Substitutions in a nanobody directed against an alphaproteobacterial tail terminator

The surface covered by the binder, a nanobody (VHH), consisted mainly of two helical segments and the neighbouring loops of a tail terminator protein from Alphaproteobacteria. All structures and binding outcomes described here were predictions, with no affinity measurements behind them.

Target sequence: MPSTRERVLQAVADLLKTALPQAAHSRNEVKPQIIPAGGFVNVDDGDPGEPEVTLNPTTYIFSHEIPVEVAANGTRSLSAEARLDAMLQAIGTAVAADRTLGGLCDYLLVSAATTEPLTAEGAPVSRAALIGITAVYGTPDPLN

Starting nanobody sequence: EVQLVESGGGLVQAGGSLRLSCVASGIPVELHLIAWYRQPPGNERDWVATIVGDFTSYADSVKGRFTVSRDNAKNTLYLQMNSLEPEDTATYYCWDFGNDIWGQGTLVTVSS

Modelled complex:
Amino acid sequence: MPSTRERVLQAVADLLKTALPQAAHSRNEVKPQIIPAGGFVNVDDGDPGEPEVTLNPTTYIFSHEIPVEVAANGTRSLSAEARLDAMLQAIGTAVAADRTLGGLCDYLLVSAATTEPLTAEGAPVSRAALIGITAVYGTPDPLN
Amino acid sequence: EVQLVESGGGLVQAGGSLRLSCVASGIPVELHLIAWYRQPPGNERDWVATIVGDFTSYADSVKGRFTVSRDNAKNTLYLQMNSLEPEDTATYYCWDFGNDIWGQGTLVTVSS
Repeated sequence: MPSTRERVLQAVADLLKTALPQAAHSRNEVKPQIIPAGGFVNVDDGDPGEPEVTLNPTTYIFSHEIPVEVAANGTRSLSAEARLDAMLQAIGTAVAADRTLGGLCDYLLVSAATTEPLTAEGAPVSRAALIGITAVYGTPDPLN
Repeated sequence: EVQLVESGGGLVQAGGSLRLSCVASGIPVELHLIAWYRQPPGNERDWVATIVGDFTSYADSVKGRFTVSRDNAKNTLYLQMNSLEPEDTATYYCWDFGNDIWGQGTLVTVSS
């Protein structure tokens, strides 16, 4: 059985797959030189950070920062900016609909996106965003 | 081949309602991000609404008046338009994000 940390990371990745079913999804990867037509999403394991500890019973509470990279290319009909925005709105809507990951965490927070152009020789114009998803969860064992 | 076909447009008086359909082939609509856009005469296409899975979102100008829904058995999306205003006059398109495919559009004319 995976640890609580790993189950949270898997649930975040699964939520993003539900929000963006046409995108290429990866974990702990770098974005490709050519962004797929359905877009690209990468979930990085990030940093659980130092937990807060409560007693009776002993519980370790993490505010786990999970970096998510999102990328889209432009097309003849819509710019890379517009297509990236559609992906980010879908993510925001999905998180708002399931802030506890079905009870796996206490809540999720989403940061504002920072965006940048992507330039690759021979590739369509594209754009990427970096967002943060913070998952707050407790576990009796920080390594389980 | 991926195709989207809109229907249900027509002439309606202000305050009236219409339901538009977008029938898809070559893709399962429940697994795609699909959006409604509209193009008023002489203007650019404007985003109206998006559906992906069970998640929907709407432009501010249509919130509370328009509703997107999906019938997976018929592979069809619907746009229910209520309380129509002359400013809603446009050709309405559905669009598949991943394939960048547009339907041919259906014209809605709202008369005062």

Residues were numbered sequentially along each chain, not by an antibody scheme. In the starting model, the binder's CDR1 loop lay against target Gln22, and CDR2 covered target Thr18, Ala19, Pro21, Ala94 and Ala97. CDR3 and the binder's framework residue Trp102 together reached target Gln22, Gly38, Thr75, Ser77, Leu78, Arg83 and Met87. Each trial made one substitution in the current lead, meaning the best design up to that point, and was compared with it.

Trial 1. Ser57Leu replaced a CDR2 serine that only grazed target Thr93. The substitution was predicted to improve binding and was carried forward. Leucine rested against target Gln89 and Thr93, probably because its longer, nonpolar side chain could cover helix surface that serine scarcely reached.

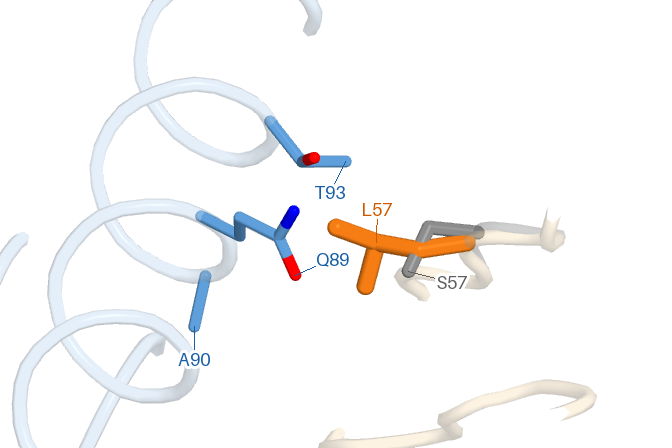
Ser57Leu beside target Gln89, Ala90 and Thr93, with the old side chain in gray, the new one in orange and target residues in blue. Dashes in these pictures mark polar contacts in a single prediction; the discussion ignores those that don't recur across predictions.

Trial 2. Gly53Asn added a side chain at a CDR2 position that had no consistent contact with the target. This variant came out ahead in the prediction and became the current lead. The asparagine formed a hydrogen bond to the backbone of target Thr18, which plausibly anchored this edge of the interface.

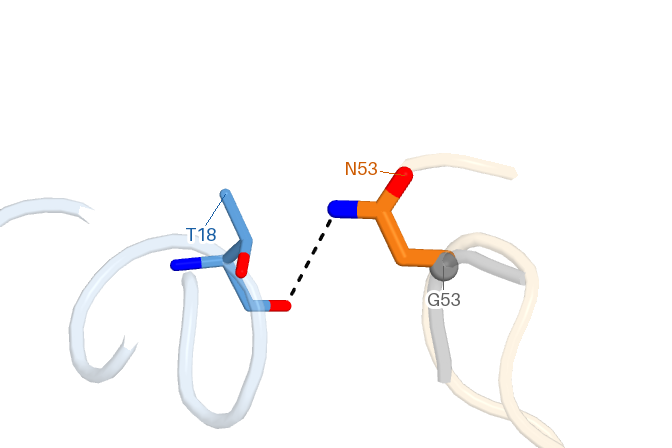
Gly53Asn shown with target Thr18.

Trial 3. Phe97Ile altered a CDR3 residue that lay against target Gly38, Arg83 and Met87 and hydrogen-bonded to Arg83 through its backbone. Predicted binding was severely impaired, and phenylalanine was kept. The variant could not be placed reliably on the target. A shorter, branched side chain presumably could not fill the space occupied by the flat ring.

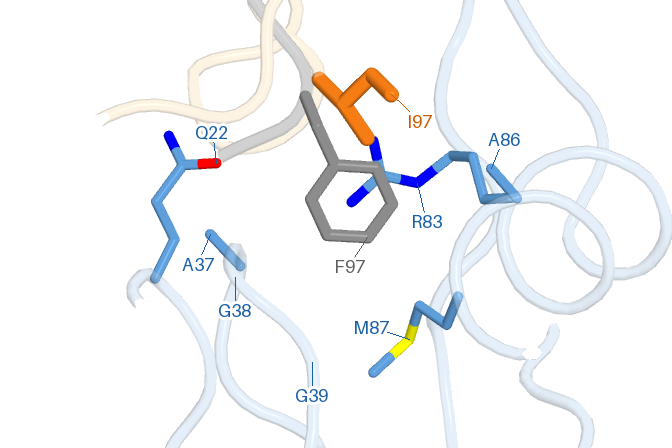
Phe97Ile overlaid on the earlier design's pose, with target Gln22, Gly38, Arg83 and Met87 among the residues drawn.

Trial 4. In CDR1, His32Ser exchanged a histidine that both touched and hydrogen-bonded to target Gln22. The variant came out behind in the prediction and was set aside. Serine made only glancing contact with target Pro21 and Gln22, and binder Phe55 lost contact with target Thr18. Although serine can form hydrogen bonds, it was probably too short to reproduce this one.

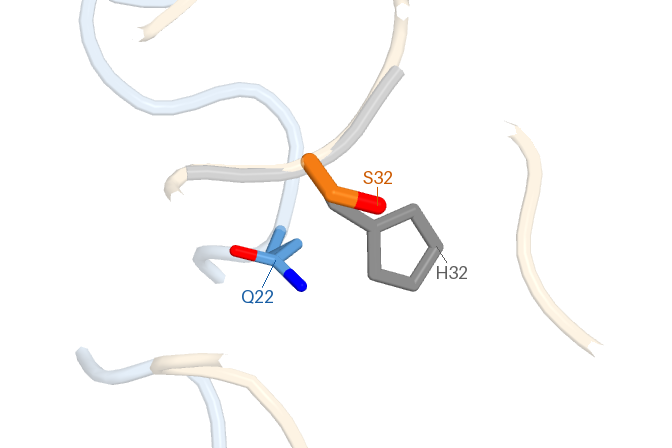
His32Ser shown with target Gln22.

Trial 5. Phe55Ile replaced a CDR2 ring that spanned target Thr18, Ala19, Thr93, Ala94 and Ala97. It was predicted to impair binding, so the current lead stood. Isoleucine retained target Ala19, Thr93 and Ala94 but not Thr18 or Ala97, while binder Leu57 gained contact with target Ala90. Branching next to the backbone may have made isoleucine a poorer fit across the two helices.

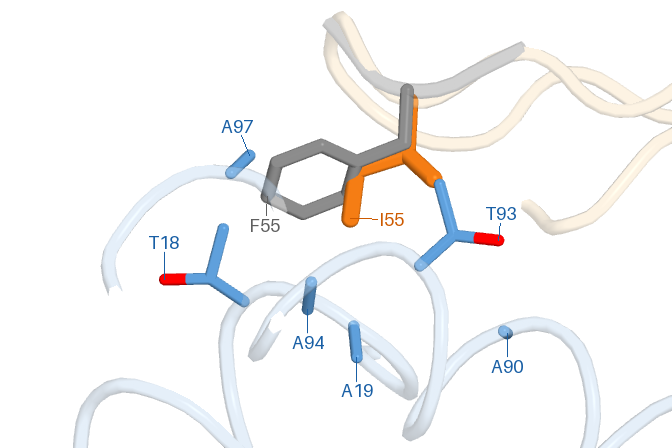
Phe55Ile among target Thr18, Ala19, Ala90, Thr93, Ala94 and Ala97.

Trial 6. Leu57Thr put a small polar residue in place of the leucine, which in the current lead leaned on target Gln89. The prediction placed the variant behind, and leucine stayed. Threonine hydrogen-bonded to target Thr93 but gave up the Gln89 contact. A surface hydrogen bond competes with water, and this one apparently did not repay the lost nonpolar contact.

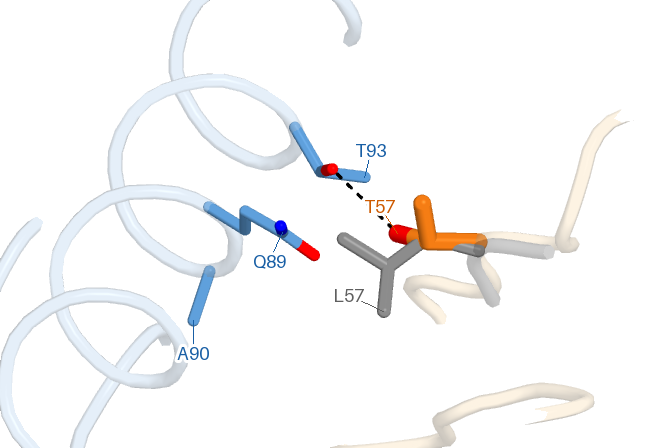
Leu57Thr beside target Gln89, Ala90 and Thr93.

Trial 7. Asp100Phe changed a CDR3 aspartate that touched target Thr75 and hydrogen-bonded to both Thr75 and Ser77. The variant came out far behind in the prediction and was discarded. No dependable model of its complex emerged. The target's hydroxyl-bearing loop probably suited a compact hydrogen-bond acceptor, a role that a bulky phenyl ring could not fill.

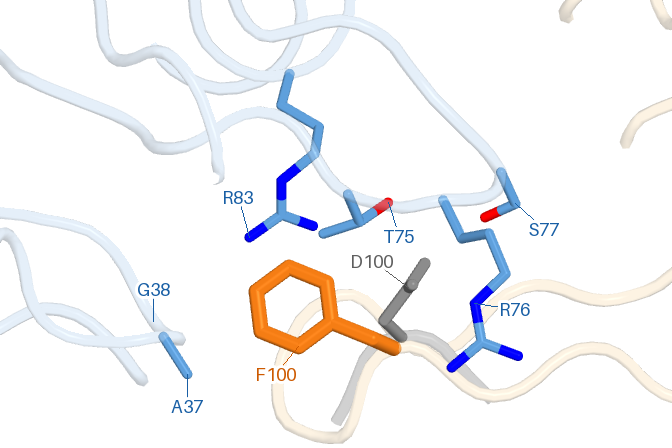
Asp100Phe overlaid on the earlier design's pose, near target Ala37, Gly38, Thr75, Arg76, Ser77 and Arg83.

Trial 8. Gly98Lys introduced a long side chain at a CDR3 glycine whose backbone hydrogen-bonded to target Gln22. Predicted binding improved, and Lys98 joined Asn53 and Leu57 in the current lead. In place of the backbone bond, lysine lay along target Gln22, Ala37 and Gly38, and binder Leu33 gained contact with target Ala86. Binder His32 lost its interactions with target Gln22, and binder Phe55 no longer reached target Ala97. The added coverage of the target's loops seemed to outweigh these losses.

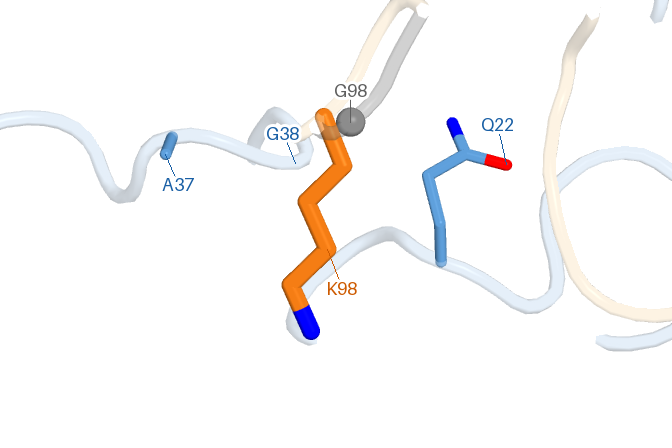
Gly98Lys shown with target Gln22, Ala37 and Gly38.

Trial 9. Trp95Leu reduced the size of a CDR3 residue seated against target Leu78 and Arg83. It was predicted to impair binding greatly and was not adopted. Leucine reached only target Leu78. Binder Phe97 lost target Gly38 and Met87 while gaining Ala86, and binder Trp102 lost target Leu78. The large indole at position 95 therefore appeared to support neighbouring binder side chains as well as making contacts of its own.

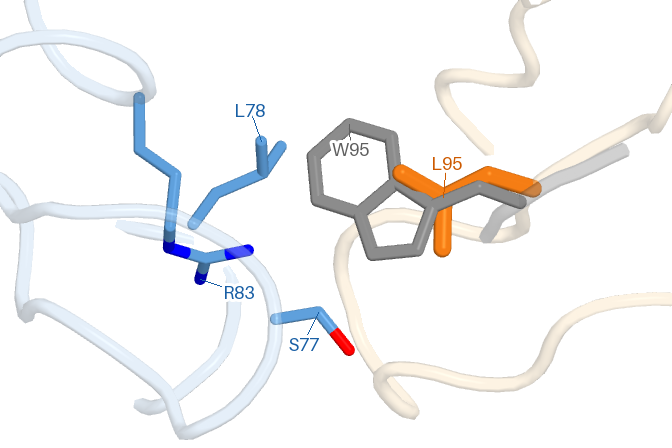
Trp95Leu beside target Ser77, Leu78 and Arg83.

Trial 10. Lys98Glu reversed the charge of the residue lying along target Gln22, Ala37 and Gly38. The two designs came out about level in the prediction, and lysine was retained. Glutamate touched the same target residues, although binder Leu33 lost its backbone hydrogen bond to target Gln22 and its contact with target Ala86. The advantage over glycine thus probably came from side-chain reach rather than positive charge.

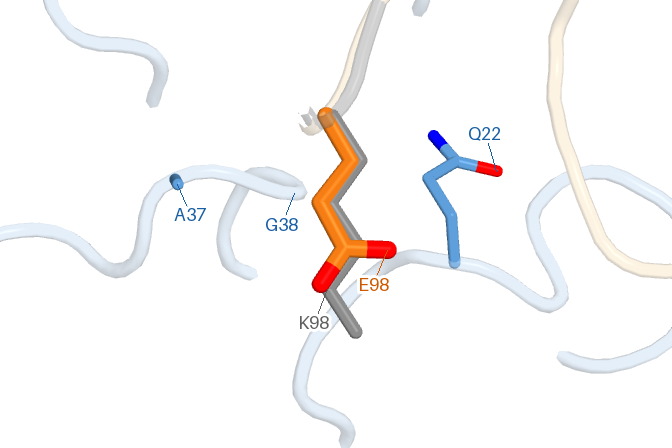
Lys98Glu shown with target Gln22, Ala37 and Gly38.

Trial 11. Phe55Leu exchanged the CDR2 ring, which by then contacted target Thr18, Ala19, Thr93 and Ala94. Predicted binding was essentially unchanged, and the current lead kept phenylalanine. Leucine held all but target Thr18, against which binder Asn53 now rested, while binder Leu33 lost target Ala86. An aromatic ring thus seemed dispensable here. Isoleucine had touched the same residues as leucine, so those contacts did not explain the different outcomes; side-chain shape or the intervening change of lead may have mattered.

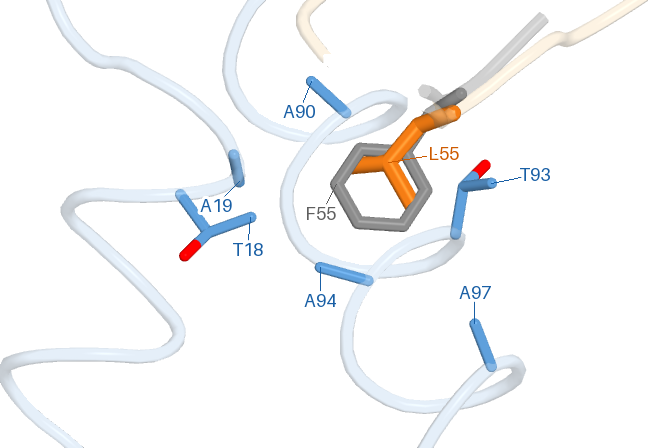
Phe55Leu among target Thr18, Ala19, Ala90, Thr93, Ala94 and Ala97.

Trial 12. Leu33Ile substituted an isomer for a CDR1 leucine that touched target Ala86 and hydrogen-bonded through its backbone to target Gln22. The variant fell far behind in the prediction and was dropped. Its position on the target was uncertain, leaving no new contacts to interpret. Moving the branch point closer to the backbone may have disturbed local packing or the shape of the loop.

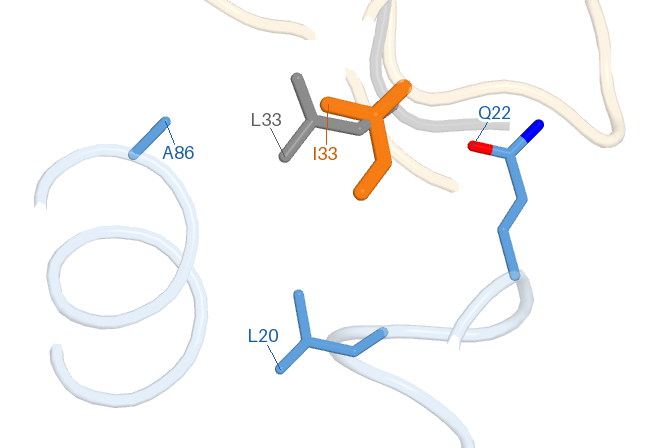
Leu33Ile beside target Leu20, Gln22 and Ala86.

Trial 13. Val52Gly removed a CDR2 side chain that sat against target Pro21. A large impairment of binding was predicted, and valine remained. The modelling gave no trustworthy arrangement of the two proteins. Glycine probably left a gap beside the proline and may also have loosened the loop carrying binder Asn53 and Phe55.

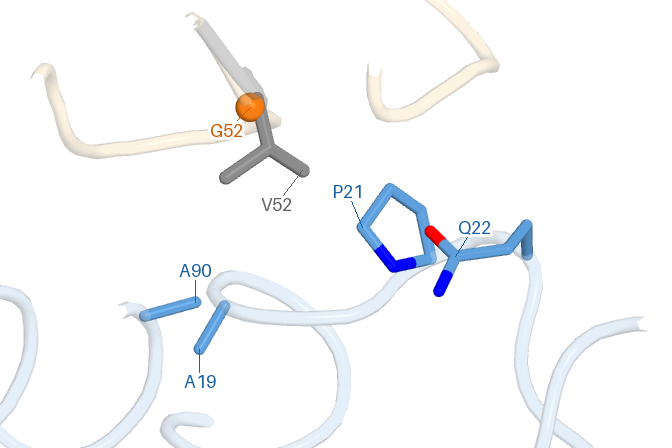
Val52Gly overlaid on the earlier design's pose, with target Ala19, Pro21, Gln22 and Ala90.

Trial 14. Leu57Gln placed an amide at the position where leucine contacted target Gln89. In the prediction this variant came out far behind, leaving the current lead unchanged. Glutamine still touched target Gln89 and hydrogen-bonded to its backbone and to target Thr93. Binder Phe55 regained target Ala97, but binder Lys98 lost target Ala37 and binder Trp102 lost target Leu78. Together with serine and threonine, this result suggested a preference for a nonpolar residue, perhaps because polar groups paid too much to shed their water.

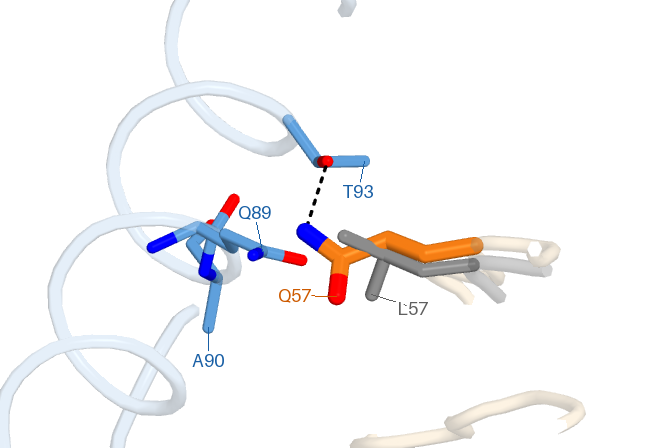
Leu57Gln beside target Gln89, Ala90 and Thr93.

Trial 15. Asn53Ile replaced the asparagine that hydrogen-bonded to the backbone of target Thr18. The substitution was predicted to impair binding severely and was not kept. No reliable complex was obtained. An isoleucine side chain cannot form that bond, but glycine had also lacked it, so the branched residue may additionally have strained a turn that glycine and asparagine could both accommodate.

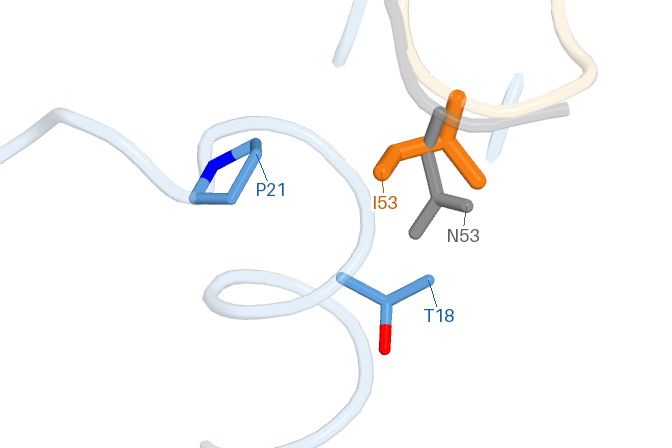
Asn53Ile shown with target Thr18 and Pro21.

Trial 16. Trp95Phe set a smaller aromatic ring where tryptophan met target Leu78 and Arg83. The prediction put it far behind the current lead, which retained tryptophan. The variant had no well-defined position on the target. As with leucine, the likely shortcoming was the loss of the indole's size and shape, for which aromatic character alone did not compensate.

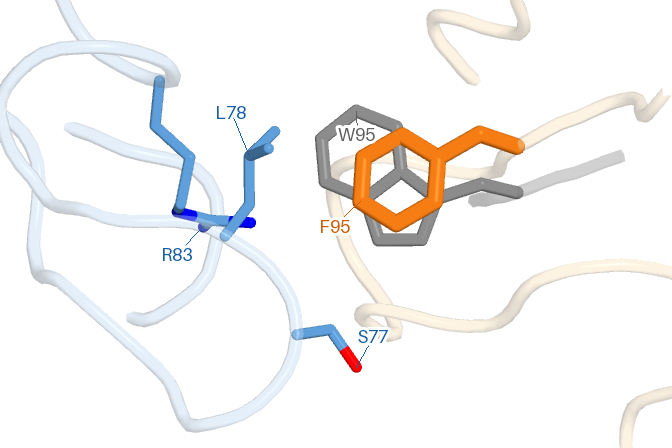
Trp95Phe beside target Ser77, Leu78 and Arg83.

The best design overall was that of trial 8, which carried Gly53Asn, Ser57Leu and Gly98Lys. It came out far ahead of the starting nanobody in the prediction, and its interface was modelled with confidence.

Final nanobody sequence: EVQLVESGGGLVQAGGSLRLSCVASGIPVELHLIAWYRQPPGNERDWVATIVNDFTLYADSVKGRFTVSRDNAKNTLYLQMNSLEPEDTATYYCWDFKNDIWGQGTLVTVSS

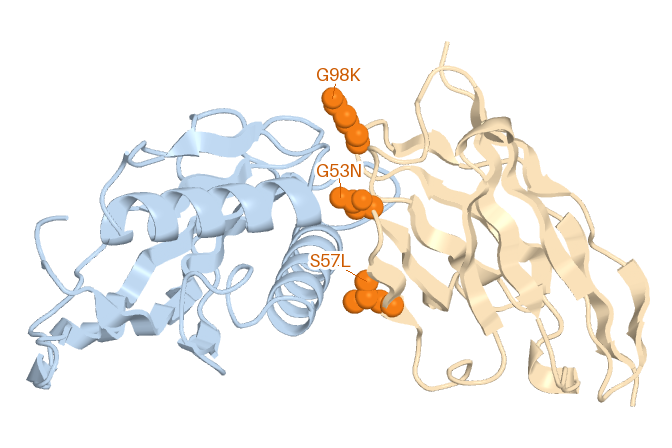
The whole final complex, with the target in pale blue, the binder in pale orange and the side chains that differ from the start as orange spheres.

Overall, the predictions favored a binder with large aromatic residues in CDR3: Trp95 against target Leu78 and Arg83, and Phe97 against target Gly38, Arg83 and Met87. Beside them, they favored a compact hydrogen-bond acceptor, binder Asp100, facing target Thr75 and Ser77. Binder position 98 was best served by a long side chain, of either charge, over target Gln22, Ala37 and Gly38. The binder's framework residues Tyr37 and Trp102 also met target Leu78 but were not varied.

In the binder's CDR1 and CDR2, the predictions favored Leu33 by target Gln22 and Ala86, Val52 on target Pro21, Asn53 bonded to the backbone of target Thr18, phenylalanine or leucine at position 55 across the helices, and nonpolar Leu57 on target Gln89. Histidine was preferred to serine at binder position 32, although this was tested before it lost its target contacts. The changes to avoid in the binder, according to the predictions, were smaller side chains at positions 52, 95 and 97, isoleucine at 33, 53 and 55, a bulky nonpolar ring at 100, and polar residues at 57, even those that added hydrogen bonds.